Redesigning a nanobody against a DUF4440 protein

A tyrosine on one of the target's strands sits among aromatic and aliphatic side chains, with several arginines nearby. This is the site our nanobody faces on a DUF4440 domain-containing protein from Desulfovibrionaceae. All structures and outcomes here come from prediction rather than measurement, and real binding may differ.

Target sequence: MIDQDNAGKELRDKIEMYRESIIHADKPELAEQVWDTAPETSFIHPRGHERGWEAIRDNFYTKTMANTFSRRELRLTGEPIIHLYGDAAVAEFDWEFTATRRADNGERHTSGRESQIYVRRPGRGWRLVHVHYSGPAATA

Starting nanobody: EVQLQASGGGLVQAGGSLRLSCAASRSIFRVYDAGWYRQAPGKQRELVASISYSGSTNYPDSVKGRFAISRDNAENTVYLQMNSLKPEDTAVYYCNTEEGFFEEFWGQGTQVTVSS

Structure prediction before any mutation:
Amino acid sequence: MIDQDNAGKELRDKIEMYRESIIHADKPELAEQVWDTAPETSFIHPRGHERGWEAIRDNFYTKTMANTFSRRELRLTGEPIIHLYGDAAVAEFDWEFTATRRADNGERHTSGRESQIYVRRPGRGWRLVHVHYSGPAATA
Amino acid sequence: EVQLQASGGGLVQAGGSLRLSCAASRSIFRVYDAGWYRQAPGKQRELVASISYSGSTNYPDSVKGRFAISRDNAENTVYLQMNSLKPEDTAVYYCNTEEGFFEEFWGQGTQVTVSS
Repeated sequence: MIDQDNAGKELRDKIEMYRESIIHADKPELAEQVWDTAPETSFIHPRGHERGWEAIRDNFYTKTMANTFSRRELRLTGEPIIHLYGDAAVAEFDWEFTATRRADNGERHTSGRESQIYVRRPGRGWRLVHVHYSGPAATA
Repeated sequence: EVQLQASGGGLVQAGGSLRLSCAASRSIFRVYDAGWYRQAPGKQRELVASISYSGSTNYPDSVKGRFAISRDNAENTVYLQMNSLKPEDTAVYYCNTEEGFFEEFWGQGTQVTVSS
């Protein structure tokens, strides 16, 4: 039986590590401790779909986070909602992203809504297997 | 595919005003952030105004109080009102729109030249 209080704490810690992996995208070992580094792992965003850990590492962490920005911050705008389904979990949260572009020293300031799926791995704990984000909800 | 068209540049005397327009090929500005940037010869491109999809604006100190960004969702257009222009405002001005971590679209530039 999975201890739900302990699993909830572990998942909140993993979400914090996800934040830190973006803030410190120039240190790839942080991301490898959060994500399941498998070909099935995926990341959907408004312009595309990164299929597999190698695409996430290359396109999200290297090309976008590390090479485009000299400084990055990711802030959760509220407490994550976490739902447990045995050895799987869903996390839902909103965020604000600020970053400094290397090309022009300008600021990127965007916000989004994100869902994450974690799977518990024997001996390794919870690992992030899927992220889907969209922009803020459209206003009427 | 999103396309942005910046216009409204030109030659103006110091102290004068110009209004730049950034028209989008699709209805995007109600859900995407927008910004105006400028680049003078030999310099890096810099932000001069931004407006969030919700209407929050941001300006660097160099233009604050002189420049104003606004959005007209019905016209699918973002504007930059530039007042009290100085020769150091001379640059090619670009508009963009951004979303999330990845998404970025840029328009072609429009030249602004401020004579003394």

Numbering is sequential along each chain, rather than following an antibody scheme. That tyrosine is target Tyr133, and the nanobody's CDR3 loop lays Phe101 and Phe102 against it. Every substitution is in the nanobody, and each design is built on and compared with the incumbent, the best so far.

We begin with Glu98Gln + Gly100Val in CDR3. Glu98 forms salt bridges with target Arg101 and Arg108, while the Gly100 backbone hydrogen-bonds to target Arg108 and Thr110. The pair is predicted to diminish binding sharply. No reliable pose emerges; lost charge pairing and crowding at the glycine are both plausible causes.

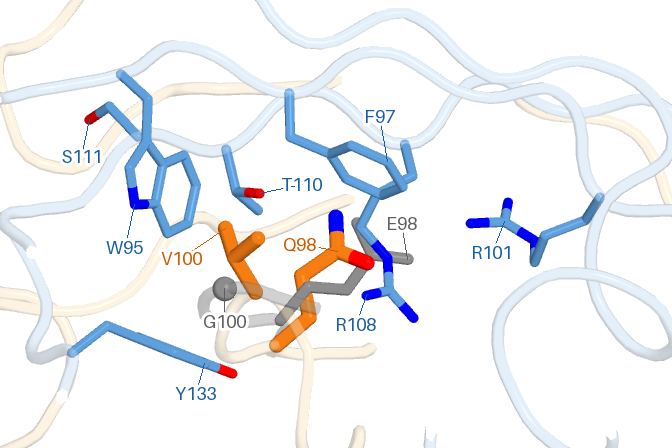
Glu98Gln + Gly100Val overlaid on the incumbent's pose near target Arg101, Arg108 and Thr110, with old side chains gray, new ones orange and target residues blue. The close-ups each come from a single predicted structure, whose polar contacts are dashed; the text follows the consensus of the predictions, so the two can differ.

Ser54Asp + Asn58Lys changes two CDR2 residues that have no lasting contact with the target. This is predicted to boost binding, and it becomes the incumbent. Lys58 forms a salt bridge with target Glu107, while Asp54 stays free. Nanobody Asp33 and Gln44 also gain hydrogen bonds, to target His109 and the Ala103 backbone respectively. The new charge pair may help, though the substitutions are not separated.

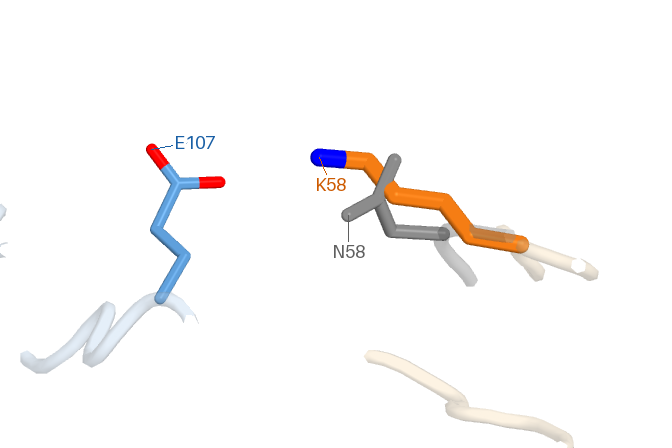
Asn58Lys with target Glu107.

Glu98Ala + Glu99His removes the arginine-pairing glutamate and its CDR3 neighbor, which rests on target Pro46. Binding is predicted to diminish. Ala98 still touches target Arg108, and His99 adds packing and a backbone hydrogen bond at target Gly135. That apparently cannot make up for losing Glu98's salt bridges and the recently gained hydrogen bonds.

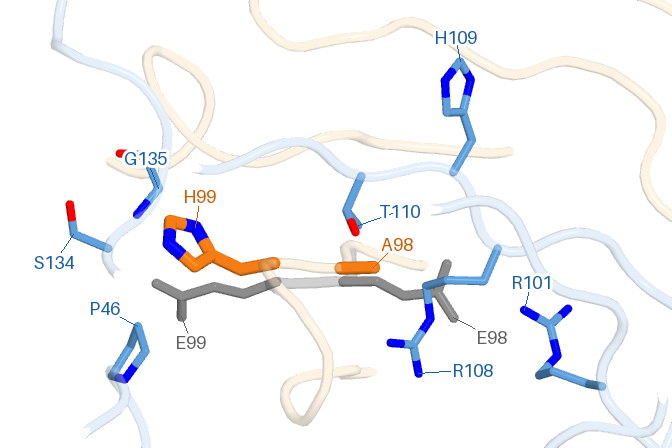
Glu98Ala + Glu99His among target Pro46, Arg101, Arg108 and Gly135.

In Arg30Tyr + Phe102Ser, the CDR1 arginine only grazes target Ala140, whereas Phe102 lies against target Phe43, His45, Phe60, Thr64 and Tyr133. A steep drop in binding is predicted, and the model cannot place the nanobody with confidence. I suspect the serine, which is too small and polar to cover that aromatic surface.

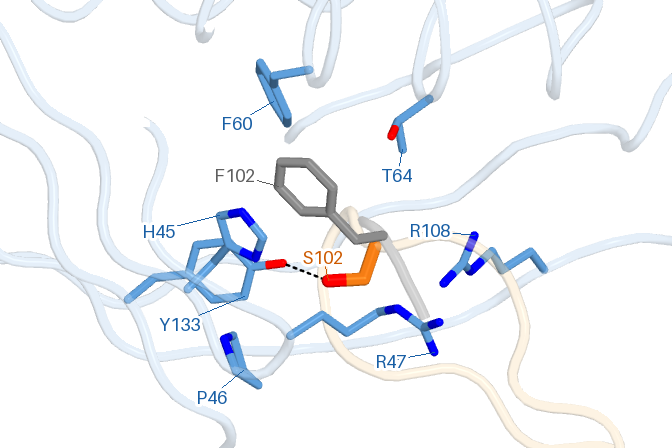
Phe102Ser near target His45, Phe60, Thr64 and Tyr133.

Val31Tyr + Asp54Ser enlarges a CDR1 residue lying on target Pro136 and restores serine at a position without steady contacts. The combination is predicted to diminish binding greatly. Tyr31 sits on target Ala138 instead, and the hydrogen bonds from nanobody Asp33 and Gln44 disappear. These modest shifts do not explain so large a loss.

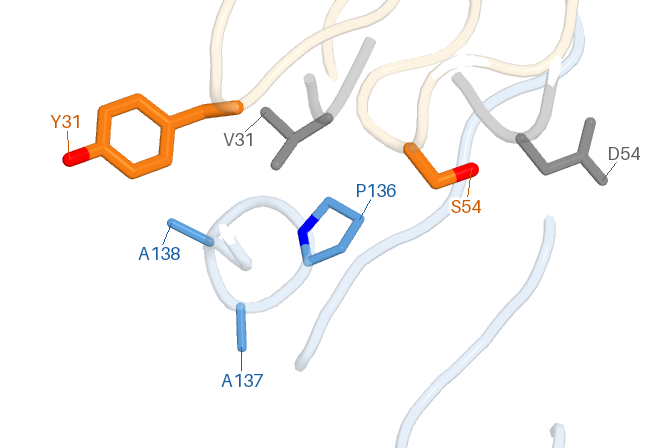
Val31Tyr + Asp54Ser with target Pro136, Ala137 and Ala138.

Next is Phe101Ser + Glu104Ile in CDR3. Phe101 nestles among target Phe43, Phe60, Met65, Leu74, Trp95, Phe97 and Tyr133; Glu104 merely brushes target Arg101 and Arg108. Predicted binding falls heavily, with no dependable pose. Serine would leave that hydrophobic pocket largely empty, the likelier cause.

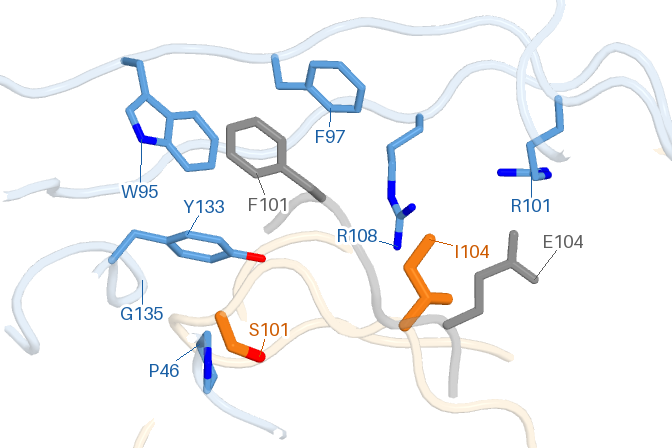
Phe101Ser + Glu104Ile overlaid on the incumbent's pose near target Trp95, Phe97, Arg108 and Tyr133.

Tyr32Lys + Glu98Gln replaces a CDR1 ring on target Pro136 and neutralizes the glutamate bridging target Arg101 and Arg108. This design is predicted to diminish binding. Lys32 finds no stable partner, and Gln98 hydrogen-bonds to target Arg108, probably a poor exchange for the salt bridges. Still, a pose survives with Gln98, which points toward Gly100Val as the greater problem in the opening design.

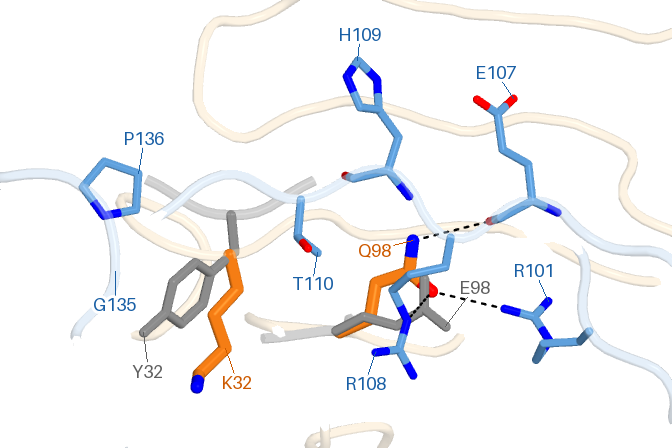
Tyr32Lys + Glu98Gln near target Arg101, Arg108 and Pro136.

Asp33Ser + Glu99Gly trims two acids, one in CDR1 hydrogen-bonded to target His109, the other lying on target Pro46. The prediction is a boost in binding, so both are carried forward. Ser33 bonds to the backbone of target His109, and Gly99 makes only glancing contact. In CDR2, Ser52 gains a hydrogen bond to target His109, and Tyr53 settles on target Thr110 and Ser111. Smaller side chains may let the loops sit closer to this stretch.

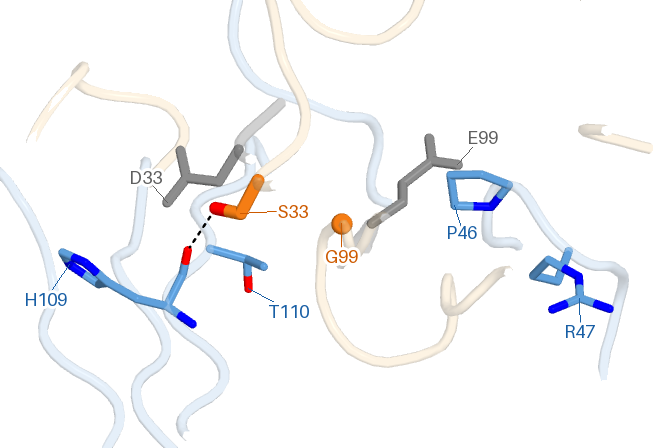
Asp33Ser + Glu99Gly with target Pro46, His109 and Thr110.

Phe101Lys + Phe105Ile exchanges the ring in the hydrophobic pocket and another CDR3 ring resting on target Arg47. It is predicted to diminish binding severely, and the docking becomes uncertain. Burying lysine's charge would be costly, although the lost ring at 105 could contribute.

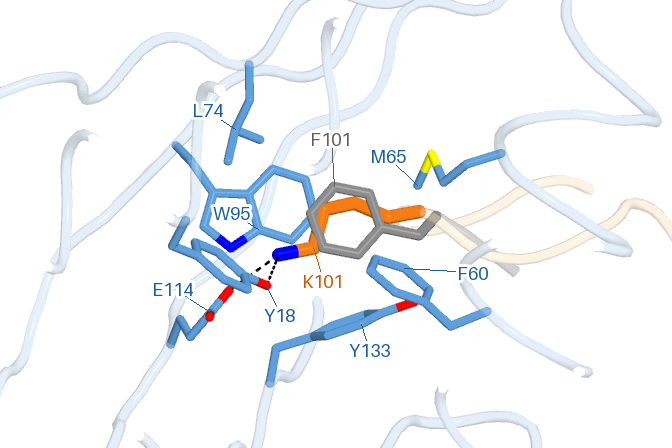
Phe101Lys among target Phe60, Met65, Leu74, Trp95 and Tyr133.

Glu98Asp + Gly100Asp shortens the acid paired with target Arg101 and Arg108 and puts another at the glycine bonded to target Thr110. Predicted binding is far weaker, without a trustworthy pose. Asp98 may not reach as well, and Asp100 may not fit, however positive the neighborhood.

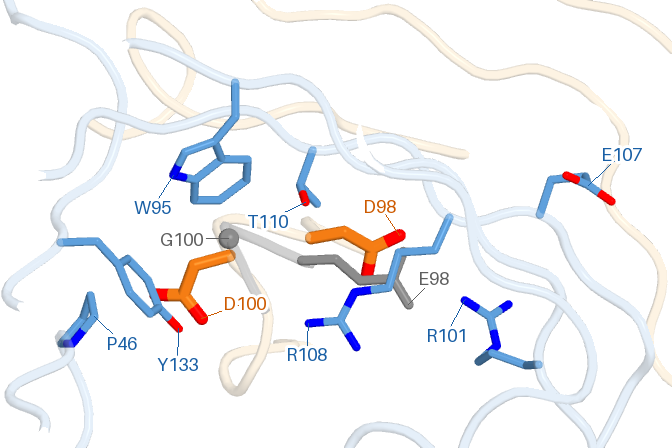
Glu98Asp + Gly100Asp near target Arg101, Arg108 and Thr110.

Ser33His + Phe105Trp alters the serine bonded to the backbone of target His109 and the ring on target Arg47. Together they are predicted to boost binding, giving a new incumbent. His33 keeps the hydrogen bond and adds packing on target Thr110, while Trp105 stays on target Arg47. Its broader ring should suit an arginine, but either substitution could be responsible.

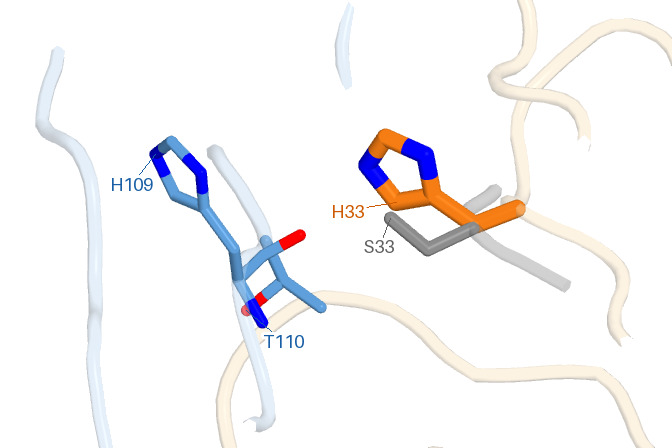
Ser33His with target His109 and Thr110.

Gly100Ser + Phe101Met takes on the glycine bonded to target Arg108 and Thr110 along with the pocket phenylalanine. Conservative as they are, these changes are predicted to diminish binding drastically. No convincing pose remains. Perhaps even serine crowds the loop, or flexible methionine cannot replace a flat ring.

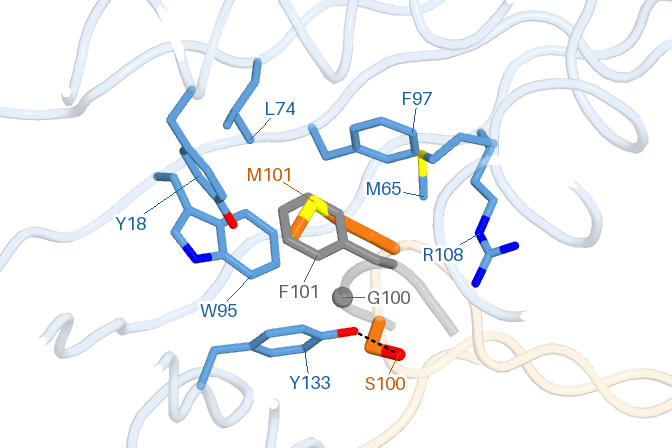
Gly100Ser + Phe101Met near target Met65, Trp95, Arg108 and Tyr133.

With Tyr53Gln + Gly100Pro, a CDR2 ring on target Pro136 goes, as does the same backbone-bonded glycine. The model predicts a major loss of binding and settles on no firm pose. Proline has no amide hydrogen and restricts the backbone, so it could disrupt the loop's hydrogen bonding.

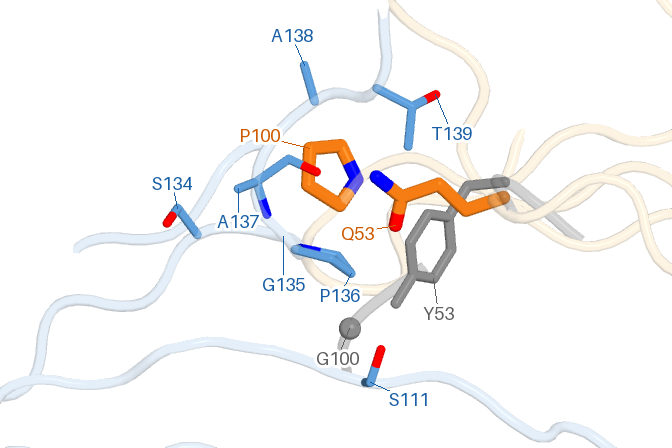
Tyr53Gln + Gly100Pro overlaid on the incumbent's pose near target Ser111, Gly135 and Pro136.

Arg30Tyr + Tyr53Trp changes an arginine skimming target Ala138, Thr139 and Ala140, and enlarges the ring on target Pro136. This is predicted to diminish binding. Tyr30 lies on target Ala138, Trp53 moves to target Glu96, Thr110 and Ser111, and nanobody His33 loses its packing on target Thr110. The larger rings may simply displace useful contacts. Since a pose persists with Tyr30, Phe102Ser looks more responsible for the earlier collapse.

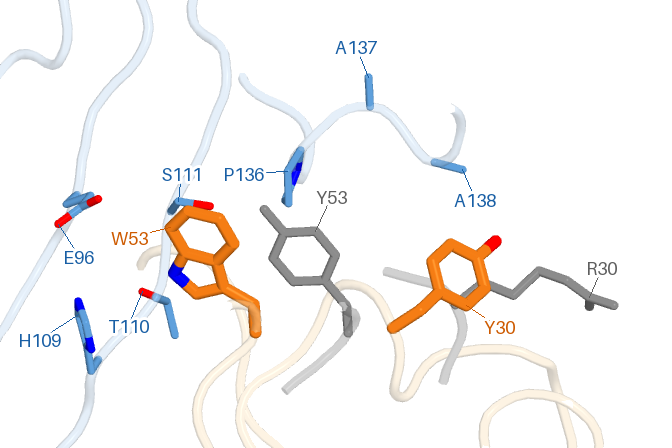
Arg30Tyr + Tyr53Trp with target Glu96, Thr110, Ser111 and Ala138.

In CDR1, Val31Phe + Tyr32Ile replaces a valine on target Ala138 and a tyrosine now just brushing target Pro46. Binding is expected to diminish. Ile32 reaches target Pro136, but Phe31 has no steady contact, and nanobody His33 again leaves target Thr110. The bulkier residue at 31 may fit this edge poorly.

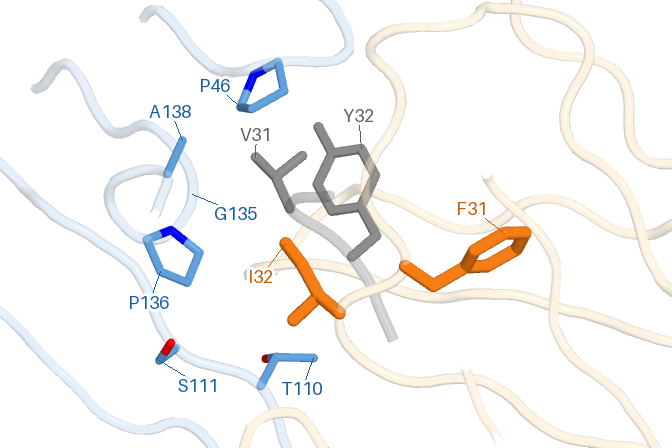
Val31Phe + Tyr32Ile near target Pro46, Pro136 and Ala138.

Arg30Tyr + Gly100Arg pairs the lightly touching CDR1 arginine with the glycine held against target Arg108 and Thr110. A large decline in binding is predicted, and no pose is secure. Tyr30 has already proved compatible with a modelled pose, so the long, charged Arg100 is the stronger suspect.

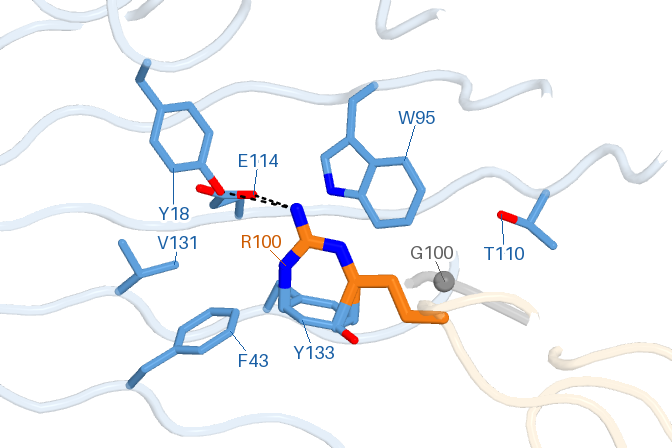
Gly100Arg among target Phe43, Trp95, Thr110 and Tyr133.

Val31Leu + Gly100Leu enlarges the valine on target Ala138 and adds a hydrophobic side chain at that glycine. The pair is predicted to diminish binding sharply, leaving the placement unresolved. Position 31 has taken larger residues without losing the pose, which suggests crowding at 100.

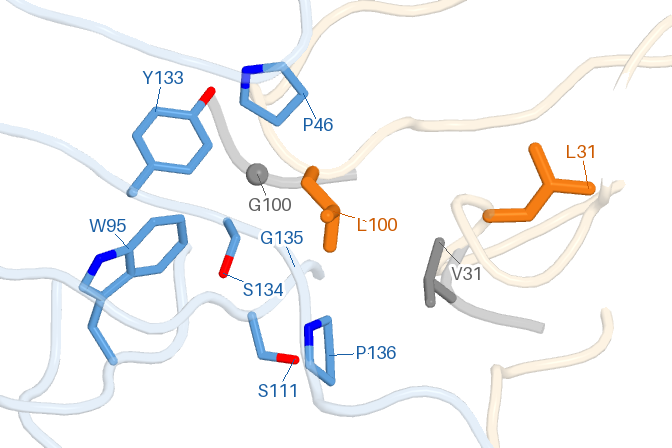
Val31Leu + Gly100Leu overlaid on the incumbent's pose near target Trp95, Tyr133 and Pro136.

The best design overall carries Asp33His + Ser54Asp + Asn58Lys + Glu99Gly + Phe105Trp. It has a confidently modelled interface and is predicted to bind far better than the start, although the Lys58 salt bridge is no longer among its contacts.

Final nanobody: EVQLQASGGGLVQAGGSLRLSCAASRSIFRVYHAGWYRQAPGKQRELVASISYDGSTKYPDSVKGRFAISRDNAENTVYLQMNSLKPEDTAVYYCNTEGGFFEEWWGQGTQVTVSS

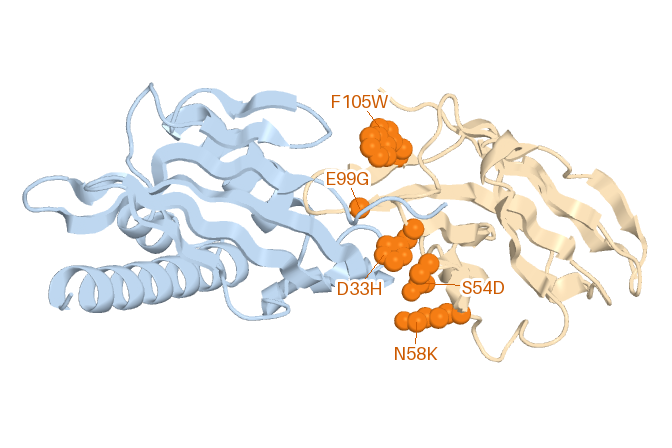
The final complex, with the target pale blue, the nanobody pale orange and side chains that differ from the start as orange spheres.

For this target, the predictions favor an aromatic CDR3 core: Phe101 in the pocket lined by target Phe60, Met65, Leu74, Trp95, Phe97 and Tyr133, and Phe102 against target Phe43, His45 and Tyr133. They favor glycine at nanobody position 100, its backbone bonded to target Arg108 and Thr110, and Glu98 to pair with target Arg101 and Arg108. Around this core, the preferred nanobody has glycine at 99, a hydrogen-bonding histidine at 33 beside target His109, and tryptophan at 105 on target Arg47, and it retains Asp54 and Lys58.

Because substitutions always come in pairs, individual preferences remain inferences. On the nanobody, the predictions argue against any side chain at 100, giving up the rings at 101 or 102, neutralizing 98, and adding bulk at 31 or 53.